Scientist: The target is a bacterial DUF2249 domain-containing protein: MNQQTFRANIDVRSIRPQERHPLIFRTFYELEPGEALLLTNDHDPKPLYYQFQQEQGENFNWQYLEEGPEIWQVQISKLG

The starting design is an antibody Fv: VH: QVQLVQSGAEVKKPGSSVKVSCKASGGSIRYYGISWVRQAPGQGLEWMGGILPVLDRINYAQKFQGRVTITADESTSTAYMELSSLRSEDTAVYYCARSAGLYDAFGFWGQGTLVTVSS VL: DIVMTQSPDSLAVSLGERATINCKSSQSLTFDNSKYYFLAWYQQKPGQPPKLLIYWASIRNSGVPDRFSGSGSGTDFTLTISSLQAEDVAVYYCQQFFSLPFTFGQGTKVEIK

Backbone model:
Amino acid sequence: MNQQTFRANIDVRSIRPQERHPLIFRTFYELEPGEALLLTNDHDPKPLYYQFQQEQGENFNWQYLEEGPEIWQVQISKLG
Amino acid sequence: QVQLVQSGAEVKKPGSSVKVSCKASGGSIRYYGISWVRQAPGQGLEWMGGILPVLDRINYAQKFQGRVTITADESTSTAYMELSSLRSEDTAVYYCARSAGLYDAFGFWGQGTLVTVSS
Amino acid sequence: DIVMTQSPDSLAVSLGERATINCKSSQSLTFDNSKYYFLAWYQQKPGQPPKLLIYWASIRNSGVPDRFSGSGSGTDFTLTISSLQAEDVAVYYCQQFFSLPFTFGQGTKVEIK
């Protein structure tokens, strides 16, 4: 059983490219510790992972739920 | 479409301070990185520092540490940069720039503010 | 501080010809030999602020013509304008956003020959 609390589902496939990262980061900042967002994308969002790693360090968790090839889903959780 | 609108040009004497504003039209600055980048006449770009208001995180380039203060007023969607103890080599155009988080490229730039320091 | 070095400092190119600008970082701009480099390219025209062209070394920003492309790996990066247009006359800067303080290359002025 998934014990994470999802606050938001963000499907970036319908979002203009320049608005994607701002919305994802804003949603993450609004999470309480223990909450998560679900990201849906049409490709591996790996650059976003490295941005979170550099900015957040150990305060986030990144879990692939679906790894393509057509649909990618990542659970992004706030830890601290 | 987000626009960053900066305060007008300033002429200052050596030893004084200047405070430049950067207002985000059409949105909040709370969730975005706001950096300050300057460009002396005929020269390249130099990052001075930045703020991410939602995390209360402020970073300064070591060169400006002690002379620069970067703040944000979320109620007016305005970031500020204050540079003290001005010298003639501080004559430059000062830009604000926005990023999605701290470690991202600068997708939006203000129009620039010319600060001239002369005796 | 990561030093960003561009070459050449200036270059003159005939309309419709290829312009190539190089940028070298003093150290790696990524984690763990990843292919995702924290590098951006900007265009600046006289009297204007910089404009983001390329980020993550190779991703074109929205609205940027496809004649602009970025490439490179490790510490060596390239901005290419495949067919120079009159409106491409500008100074181009590379910039790393990997480590604080963020740093820019010294710029490359592109002119029509």
């Amino acid at each position: 059983m998934n014990q994470q609390t999802f606050r938001a589902n963000i499907d970036v496939r319908s979002i203009r490219p320049q608005e994607r990262h701002p919305l994802i980061f804003r949603t993450f900042y609004e999470l309480e510790p223990g909450e998560a967002l679900l990201l849906t994308n049409d490709h591996d969002p790996k650059p976003l992972y490295y941005q979170f790693q550099q900015e957040q360090g150990e305060n986030f968790n990144w879990q692939y739920l679906e790894e393509g090839p057509e649909i990618w889903q990542v659970q992004i959780s706030k830890l601290g | 479409q987000v626009q960053l609108v900066q305060s007008g040009a300033e002429v200052k004497k050596p030893g004084s301070s200047v405070k430049v504003s950067c207002k985000a039209s059409g949105g909040s600055i709370r969730y975005y990185g706001i950096s300050w980048v300057r460009q002396a006449p005929g020269q390249g770009l130099e990052w001075m520092g930045g703020i991410l208001p939602v995390l209360d995180r402020i970073n300064y380039a070591q060169k400006f540490q002690g002379r620069v203060t970067i703040t944000a007023d979320e109620s007016t969607s305005t970031a500020y940069m204050e540079l003290s103890s001005l010298r003639s080599e501080d004559t430059a155009v000062y830009y604000c720039a926005r990023s999605a988080g701290l470690y991202d490229a600068f997708g939006f730039w203000g129009q620039g503010t010319l600060v001239t320091v002369s005796s | 501080d990561i030093v960003m070095t561009q070459s050449p400092d200036s270059l003159a190119v005939s309309l419709g010809e290829r312009a190539t600008i190089n940028c070298k970082s003093s150290q790696s701009l990524t984690f763990d030999n990843s292919k995702y480099y924290f590098l951006a390219w900007y265009q600046q025209k006289p009297g204007q602020p910089p404009k983001l062209l390329i980020y993550w070394a190779s991703i074109r920003n929205s609205g940027v013509p496809d004649r602009f492309s970025g490439s490179g790996s490790g510490t060596d990066f390239t901005l290419t304008i495949s067919s120079l247009q009159a409106e491409d006359v500008a100074v181009y800067y590379c910039q790393q956003f990997f480590s604080l303080p963020f740093t820019f290359g010294q710029g490359t002025k592109v002119e029509i020959k």

How does it sit on the target?

Colleague: It lies against helices. Numbering is sequential along each chain, and residues without a VH or VL label are the target's. VH Tyr31, VH Leu52, VH Val54 and VH Leu55 gather around Tyr29. CDR-H3 hydrogen-bonds to Gln51 and Glu55, while CDR-L1 surrounds Tyr50. All structures and effects on binding here are computed, not measured.

Scientist: Does mutating VH leucine 55 to histidine and VL phenylalanine 98 to glutamine weaken binding?

Colleague: Yes, greatly, in the prediction. In the starting design, our baseline, VH Leu55 rests against Tyr29 and Glu55, and the VL Phe98 backbone hydrogen-bonds to Gln54. Both positions turn more polar, but the variant has no reliable pose to show which matters.

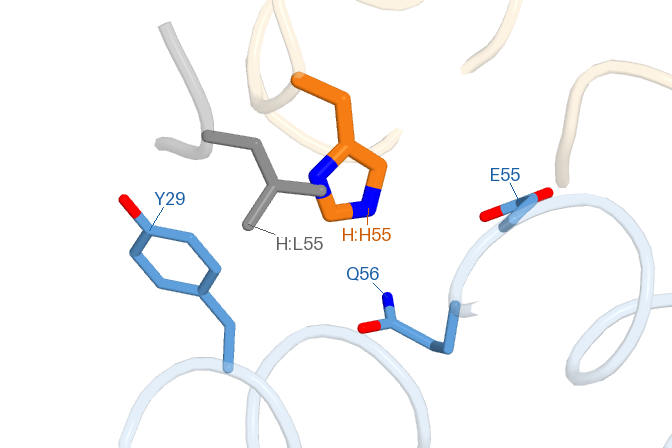
VH leucine 55 to histidine, old side chain gray and new orange, with target Tyr29, Glu55 and Gln56 in blue. Dashes in these pictures mark polar contacts in a single prediction; only those that persist from model to model count as bonds in the text.

Scientist: Do VL phenylalanine 38 to tryptophan and VL serine 62 to glycine make a better binder?

Colleague: No, a worse one is predicted. VL Trp38 keeps the Tyr50 contact and reaches Gln51, while VL Gly62 gives up a faint touch on Gln18. The larger ring may fit awkwardly, or glycine may loosen CDR-L2.

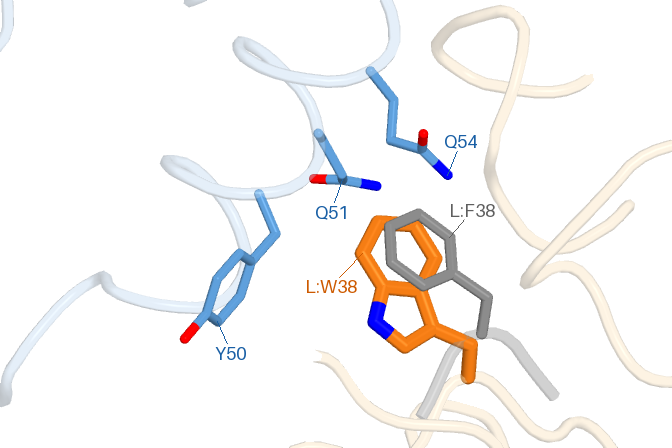
VL phenylalanine 38 to tryptophan, with target Tyr50, Gln51 and Gln54.

Scientist: Would VH leucine 52 to isoleucine and VL tyrosine 36 to arginine change binding?

Colleague: Yes, it is modelled as far weaker, with no dependable pose. VH Leu52 normally touches Tyr29, and VL Tyr36 covers Lys46, Pro47 and Tyr50. Arginine may be repelled by Lys46, though isoleucine's different branching could also hurt.

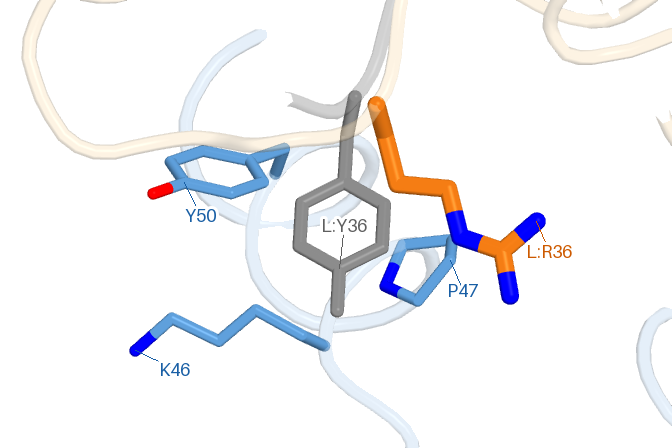
VL tyrosine 36 to arginine, overlaid on the baseline pose with target Lys46, Pro47 and Tyr50.

Scientist: Would VH glycine 101 to leucine and VH aspartate 104 to leucine disrupt binding?

Colleague: Yes, severe disruption is predicted. VH Gly101 grazes Tyr29 and Glu55, and VH Asp104 hydrogen-bonds to Gln51. Leucine side chains cannot make that bond and might crowd CDR-H3, but the variant's placement is uncertain.

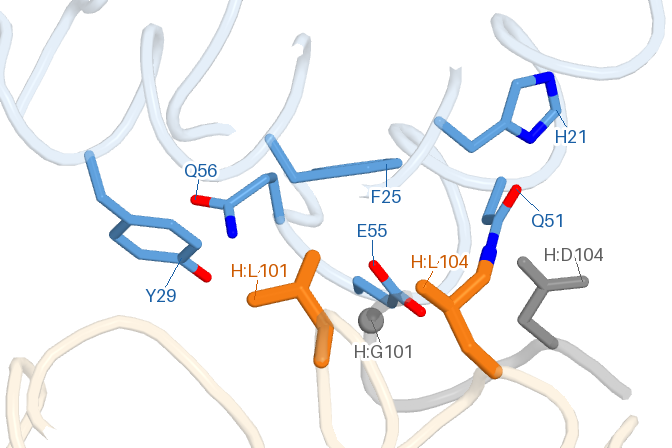
VH glycine 101 and VH aspartate 104 to leucine, with target His21, Tyr29, Gln51 and Glu55.

Scientist: Are VL serine 34 to tyrosine and VL tyrosine 36 to leucine likely to be harmful?

Colleague: Yes, the expected harm is large, and no convincing pose emerges. Both original residues touch Tyr50. Adding a ring at one position and removing it from the other may spoil the fit of CDR-L1.

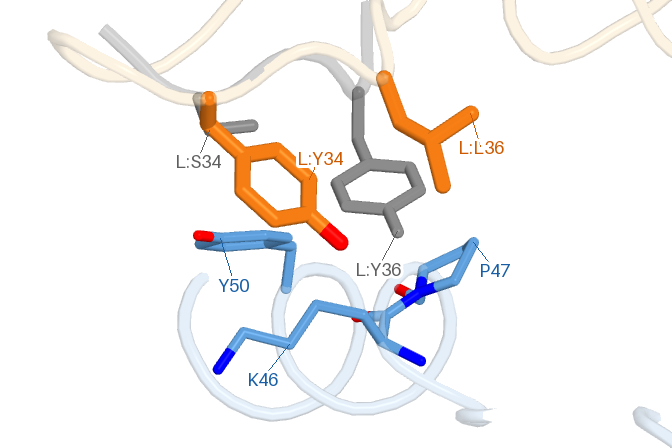
VL serine 34 to tyrosine and VL tyrosine 36 to leucine, overlaid on the baseline pose with target Lys46, Pro47 and Tyr50.

Scientist: Do VH tyrosine 32 to phenylalanine and VH alanine 100 to glycine weaken binding?

Colleague: Yes, predicted binding falls. VH Phe32 still meets Pro22, but where VH Ala100 presses on His21 and Pro22, glycine only skims Pro22 and Phe25. The missing methyl is a plausible cause, though not an isolated one.

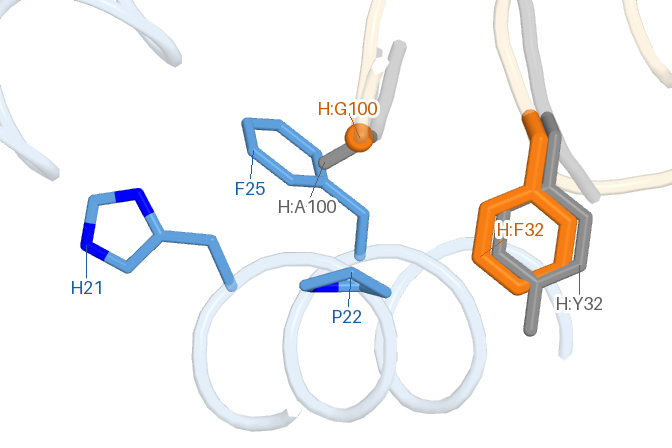
VH alanine 100 to glycine and VH tyrosine 32 to phenylalanine, with target His21, Pro22 and Phe25.

Scientist: Do VH glycine 107 to lysine and VL phenylalanine 31 to isoleucine make a better binder?

Colleague: Yes, they are predicted to, and this variant becomes the baseline. VH Lys107 brushes Pro17 and Gln18, where glycine has no lasting contact, and VL Ile31 retains Tyr50 and Gln54. Gln51 swaps its hydrogen bond with VH Asp104 for one with the VH Ala100 backbone, and VL Phe98 settles against Gln54. The gain may reflect this reseating, and either mutation could drive it.

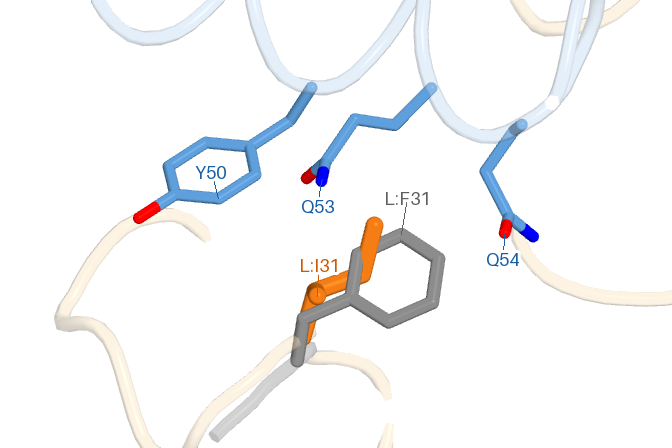
VL phenylalanine 31 to isoleucine, with target Tyr50, Gln53 and Gln54.

Scientist: Would a variant with VH leucine 55 to lysine and VL isoleucine 31 to methionine bind differently from that baseline?

Colleague: Yes, more weakly, as modelled. VH Lys55 keeps Tyr29 but leaves Glu55, despite their opposite charges. VL Met31 adds Gln53, and the VH Tyr103 backbone gains a hydrogen bond to Glu55, so the contacts don't readily explain the decline.

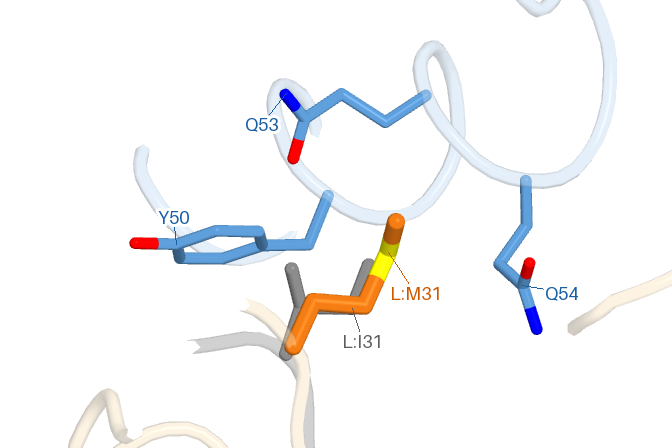
VL isoleucine 31 to methionine, with target Tyr50, Gln53 and Gln54.

Scientist: Would VH tyrosine 103 to phenylalanine and VL phenylalanine 38 to tryptophan disrupt binding?

Colleague: Yes, computed binding drops sharply, leaving no trustworthy pose. VH Tyr103 lies against Gln54 and Glu55, and VL Phe38 against Tyr50 and Gln54. Both stay aromatic, so the lost hydroxyl or added bulk may matter.

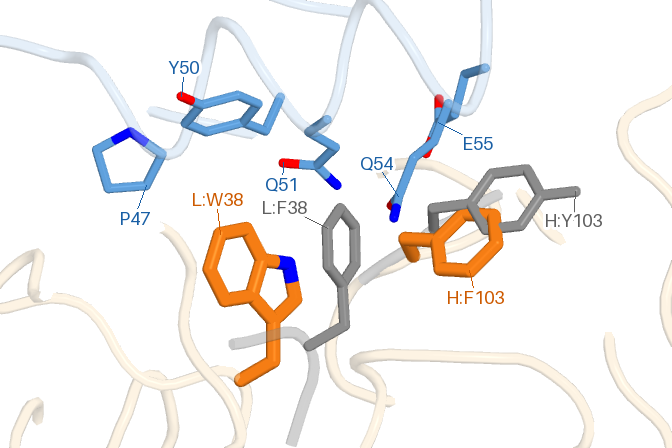
VH tyrosine 103 to phenylalanine and VL phenylalanine 38 to tryptophan, with target Tyr50, Gln51, Gln54 and Glu55.

Scientist: Are VH leucine 102 to histidine and VL serine 34 to phenylalanine likely to do harm?

Colleague: Yes, a great deal is predicted. VH Leu102 touches Glu55 and hydrogen-bonds to it through the backbone, while VL Ser34 sits against Tyr50. The pose is unresolved, but both variants with a ring at VL 34 fare badly, suggesting limited room.

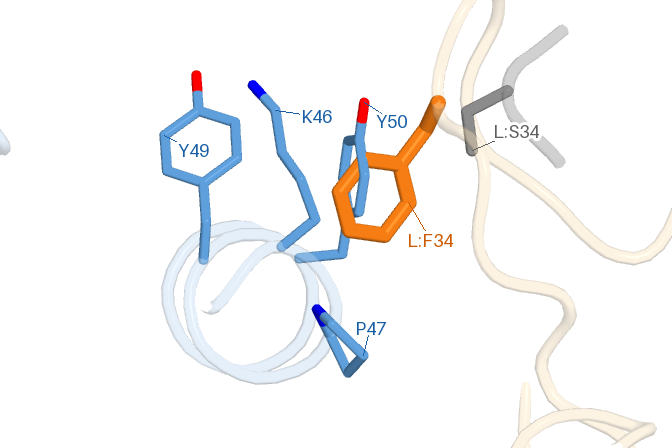
VL serine 34 to phenylalanine, overlaid on the baseline pose with target Lys46, Pro47, Tyr49 and Tyr50.

Scientist: Do VH tyrosine 103 to leucine and VL phenylalanine 38 to threonine weaken binding?

Colleague: Yes, by a large predicted margin. VH Leu103 keeps the backbone bond to Gln51 but trades Glu55 for Tyr50. VL Thr38 loses Gln54 and hardly reaches Tyr50, which also slips away from VL Ser34 and VL Tyr36. New hydrogen bonds elsewhere apparently cannot replace that packing.

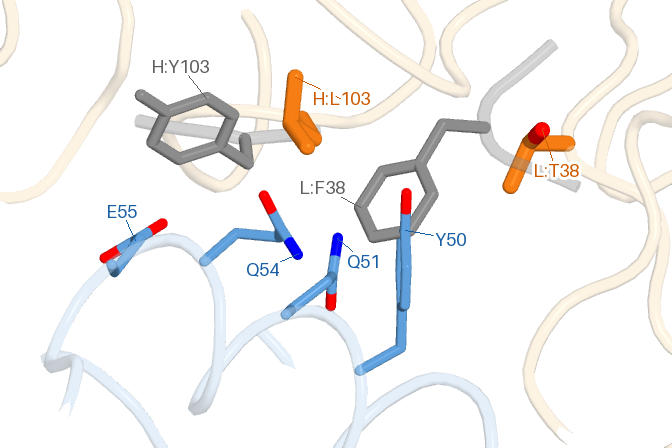
VH tyrosine 103 to leucine and VL phenylalanine 38 to threonine, with target Tyr50, Gln51, Gln54 and Glu55.

Scientist: Do VH tyrosine 31 to asparagine and VH glycine 101 to leucine improve the binder?

Colleague: No, it is predicted to be far worse, without a settled pose. VH Tyr31 spans Arg26, Tyr29 and Glu30, hydrogen-bonding to the last. Asparagine is probably too short for that, and leucine may again crowd the space glycine leaves near Tyr29 and Glu55.

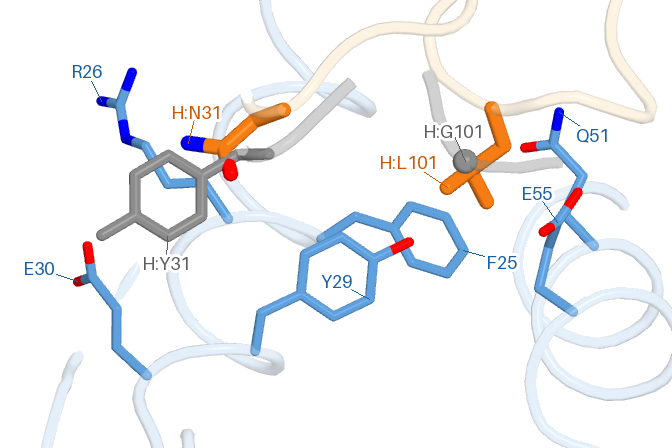
VH tyrosine 31 to asparagine and VH glycine 101 to leucine, with target Arg26, Tyr29, Glu30 and Glu55.

Scientist: Would VH arginine 57 to isoleucine and VL tyrosine 36 to glutamine alter binding?

Colleague: Yes, it is expected to be much weaker. Isoleucine cannot reproduce arginine's hydrogen bond to the Glu55 backbone, and glutamine has no ring to lay over Lys46, Pro47 and Tyr50. Either loss could matter, and the pose is too uncertain to tell.

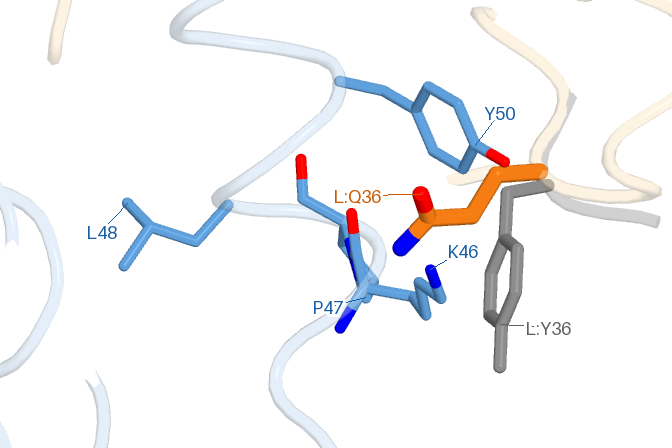
VL tyrosine 36 to glutamine, overlaid on the baseline pose with target Lys46, Pro47, Leu48 and Tyr50.

Scientist: Would VH leucine 55 to glutamine and VL isoleucine 31 to phenylalanine disrupt binding?

Colleague: Yes, modelled binding suffers. VH Gln55 keeps Tyr29 and exchanges the Glu55 contact for a hydrogen bond to Gln56. VL Phe31 adds Gln53, and Gln51 switches from VH Ala100 back to VH Asp104, perhaps undoing the earlier reseating.

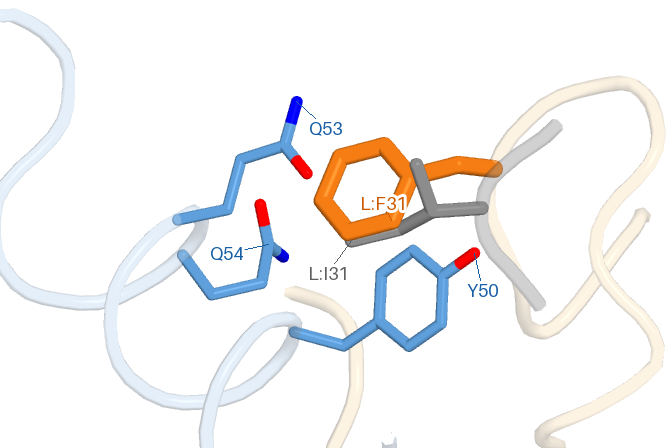
VL isoleucine 31 to phenylalanine, with target Tyr50, Gln53 and Gln54.

Scientist: Are VH leucine 55 to valine and VL phenylalanine 38 to isoleucine likely to hurt?

Colleague: Yes, badly, according to the prediction. VH Val55 keeps only Tyr29 and VL Ile38 only Tyr50. The backbone bond of VH Tyr103 moves from Gln51 to Glu55, and CDR-L1 contacts shift toward Lys46 and Pro47. Staying hydrophobic seems insufficient when both side chains shrink.

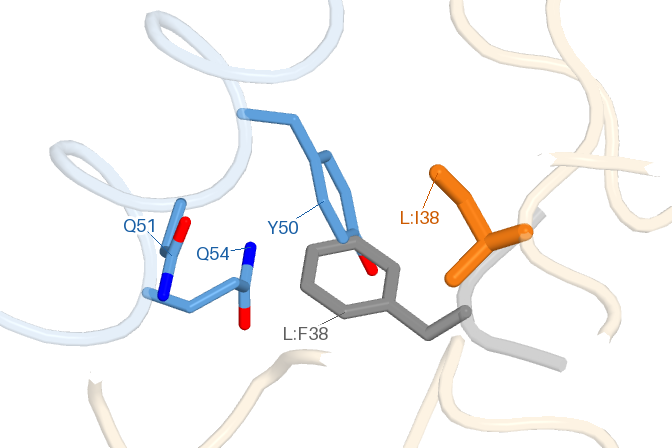
VL phenylalanine 38 to isoleucine, with target Tyr50, Gln51 and Gln54.

Scientist: Do VH leucine 52 to glutamate and VH valine 54 to methionine weaken binding?

Colleague: Yes, a steep loss is computed, with no credible pose. Both original side chains offer Tyr29 a nonpolar surface. Glutamate may be repelled by nearby Glu55, and methionine may be too long.

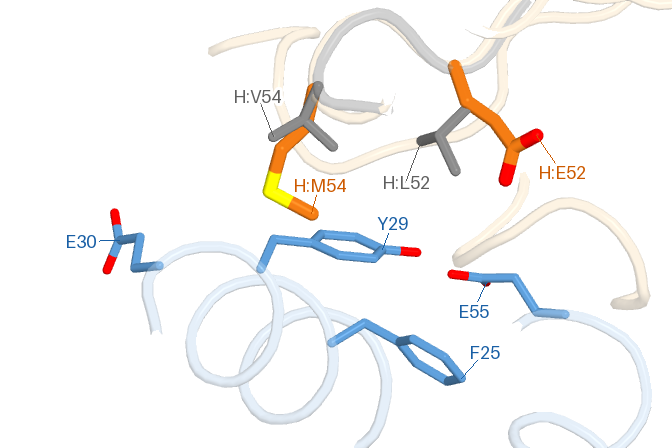
VH valine 54 to methionine and VH leucine 52 to glutamate, overlaid on the baseline pose with target Phe25, Tyr29, Glu30 and Glu55.

Scientist: Do VH serine 28 to threonine and VH alanine 105 to proline make a better binder?

Colleague: Yes, predicted binding improves, and both join the baseline. Neither position steadily contacts the target, before or after. Yet VH Asp104 gains hydrogen bonds to His21 and Gln51, and VH Arg57 one to the Gln54 backbone. Meanwhile VH Ala100 releases Gln51, VH Tyr103 leaves Glu55, and VL Ile31 leaves Gln54. Proline may stiffen CDR-H3 in a useful shape, though threonine could contribute.

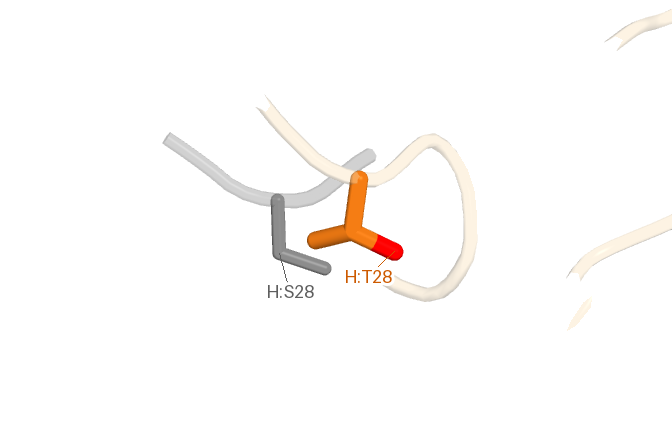
VH serine 28 to threonine, with no target residue near enough to draw.

Scientist: Would VH leucine 55 to glutamine and VL threonine 30 to serine leave binding any different?

Colleague: No, essentially no difference is predicted, so the baseline stays. VH Gln55 keeps Tyr29, loses Glu55 and hydrogen-bonds to Gln56, while VL 30 still makes no steady contact. Elsewhere some packing is gained, but the new bonds to His21 and Gln54 go. Glutamine seems tolerable here, hinting that VL Phe31 causes the drop in the earlier glutamine 55 variant, although the baselines differ.

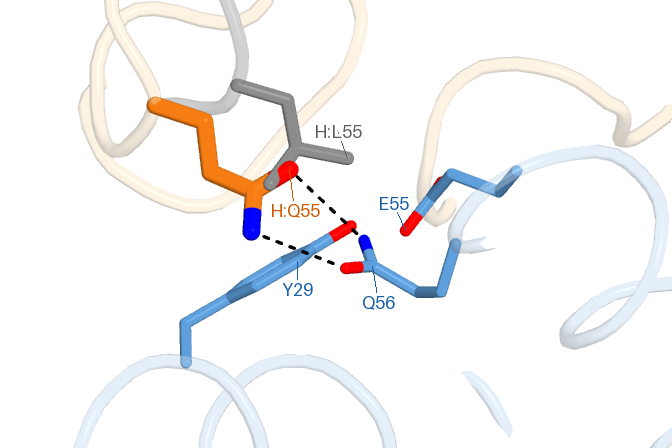
VH leucine 55 to glutamine, with target Tyr29, Glu55 and Gln56.

Scientist: Which design comes out best?

Colleague: The one combining VH serine 28 to threonine, VH alanine 105 to proline, VH glycine 107 to lysine and VL phenylalanine 31 to isoleucine. Its predicted binding is far better than the starting design's, with moderate confidence in the interface. Its sequence is: VH: QVQLVQSGAEVKKPGSSVKVSCKASGGTIRYYGISWVRQAPGQGLEWMGGILPVLDRINYAQKFQGRVTITADESTSTAYMELSSLRSEDTAVYYCARSAGLYDPFKFWGQGTLVTVSS VL: DIVMTQSPDSLAVSLGERATINCKSSQSLTIDNSKYYFLAWYQQKPGQPPKLLIYWASIRNSGVPDRFSGSGSGTDFTLTISSLQAEDVAVYYCQQFFSLPFTFGQGTKVEIK

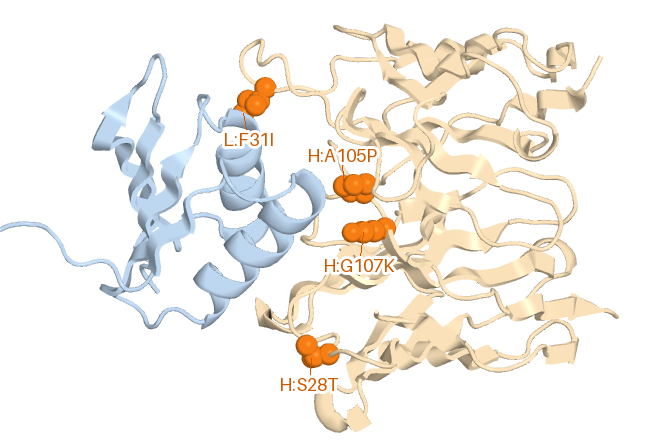
The final complex, target pale blue and binder pale orange, with side chains that differ from the start as orange spheres.

Scientist: So what does this target want from a binder?

Colleague: Around Tyr29 and Glu55, the predictions favor a hydrogen-bonding ring at VH 31, compact nonpolar residues at VH 52 and VH 54, and leucine or possibly glutamine at VH 55. They favor VH Arg57 reaching the target backbone, VH Asp104 bonding to His21 and Gln51, and VH Leu102 and VH Tyr103 combining packing with backbone bonds, in a loop carrying VH Pro105 and VH Lys107. From His43 to Gln51, they favor aliphatic VL Ile31, small VL Ser34, and the rings of VL Tyr36, VL Phe38, VL Trp56 and VL Phe98.

Because the mutations come in pairs, each preference is an inference. With that caveat, the predictions favor keeping the methyl at VH 100, and avoiding bulk at VH 101 or VL 34, negative charge at VH 52, loss of the ring at VL 36, and a larger or smaller side chain at VL 38.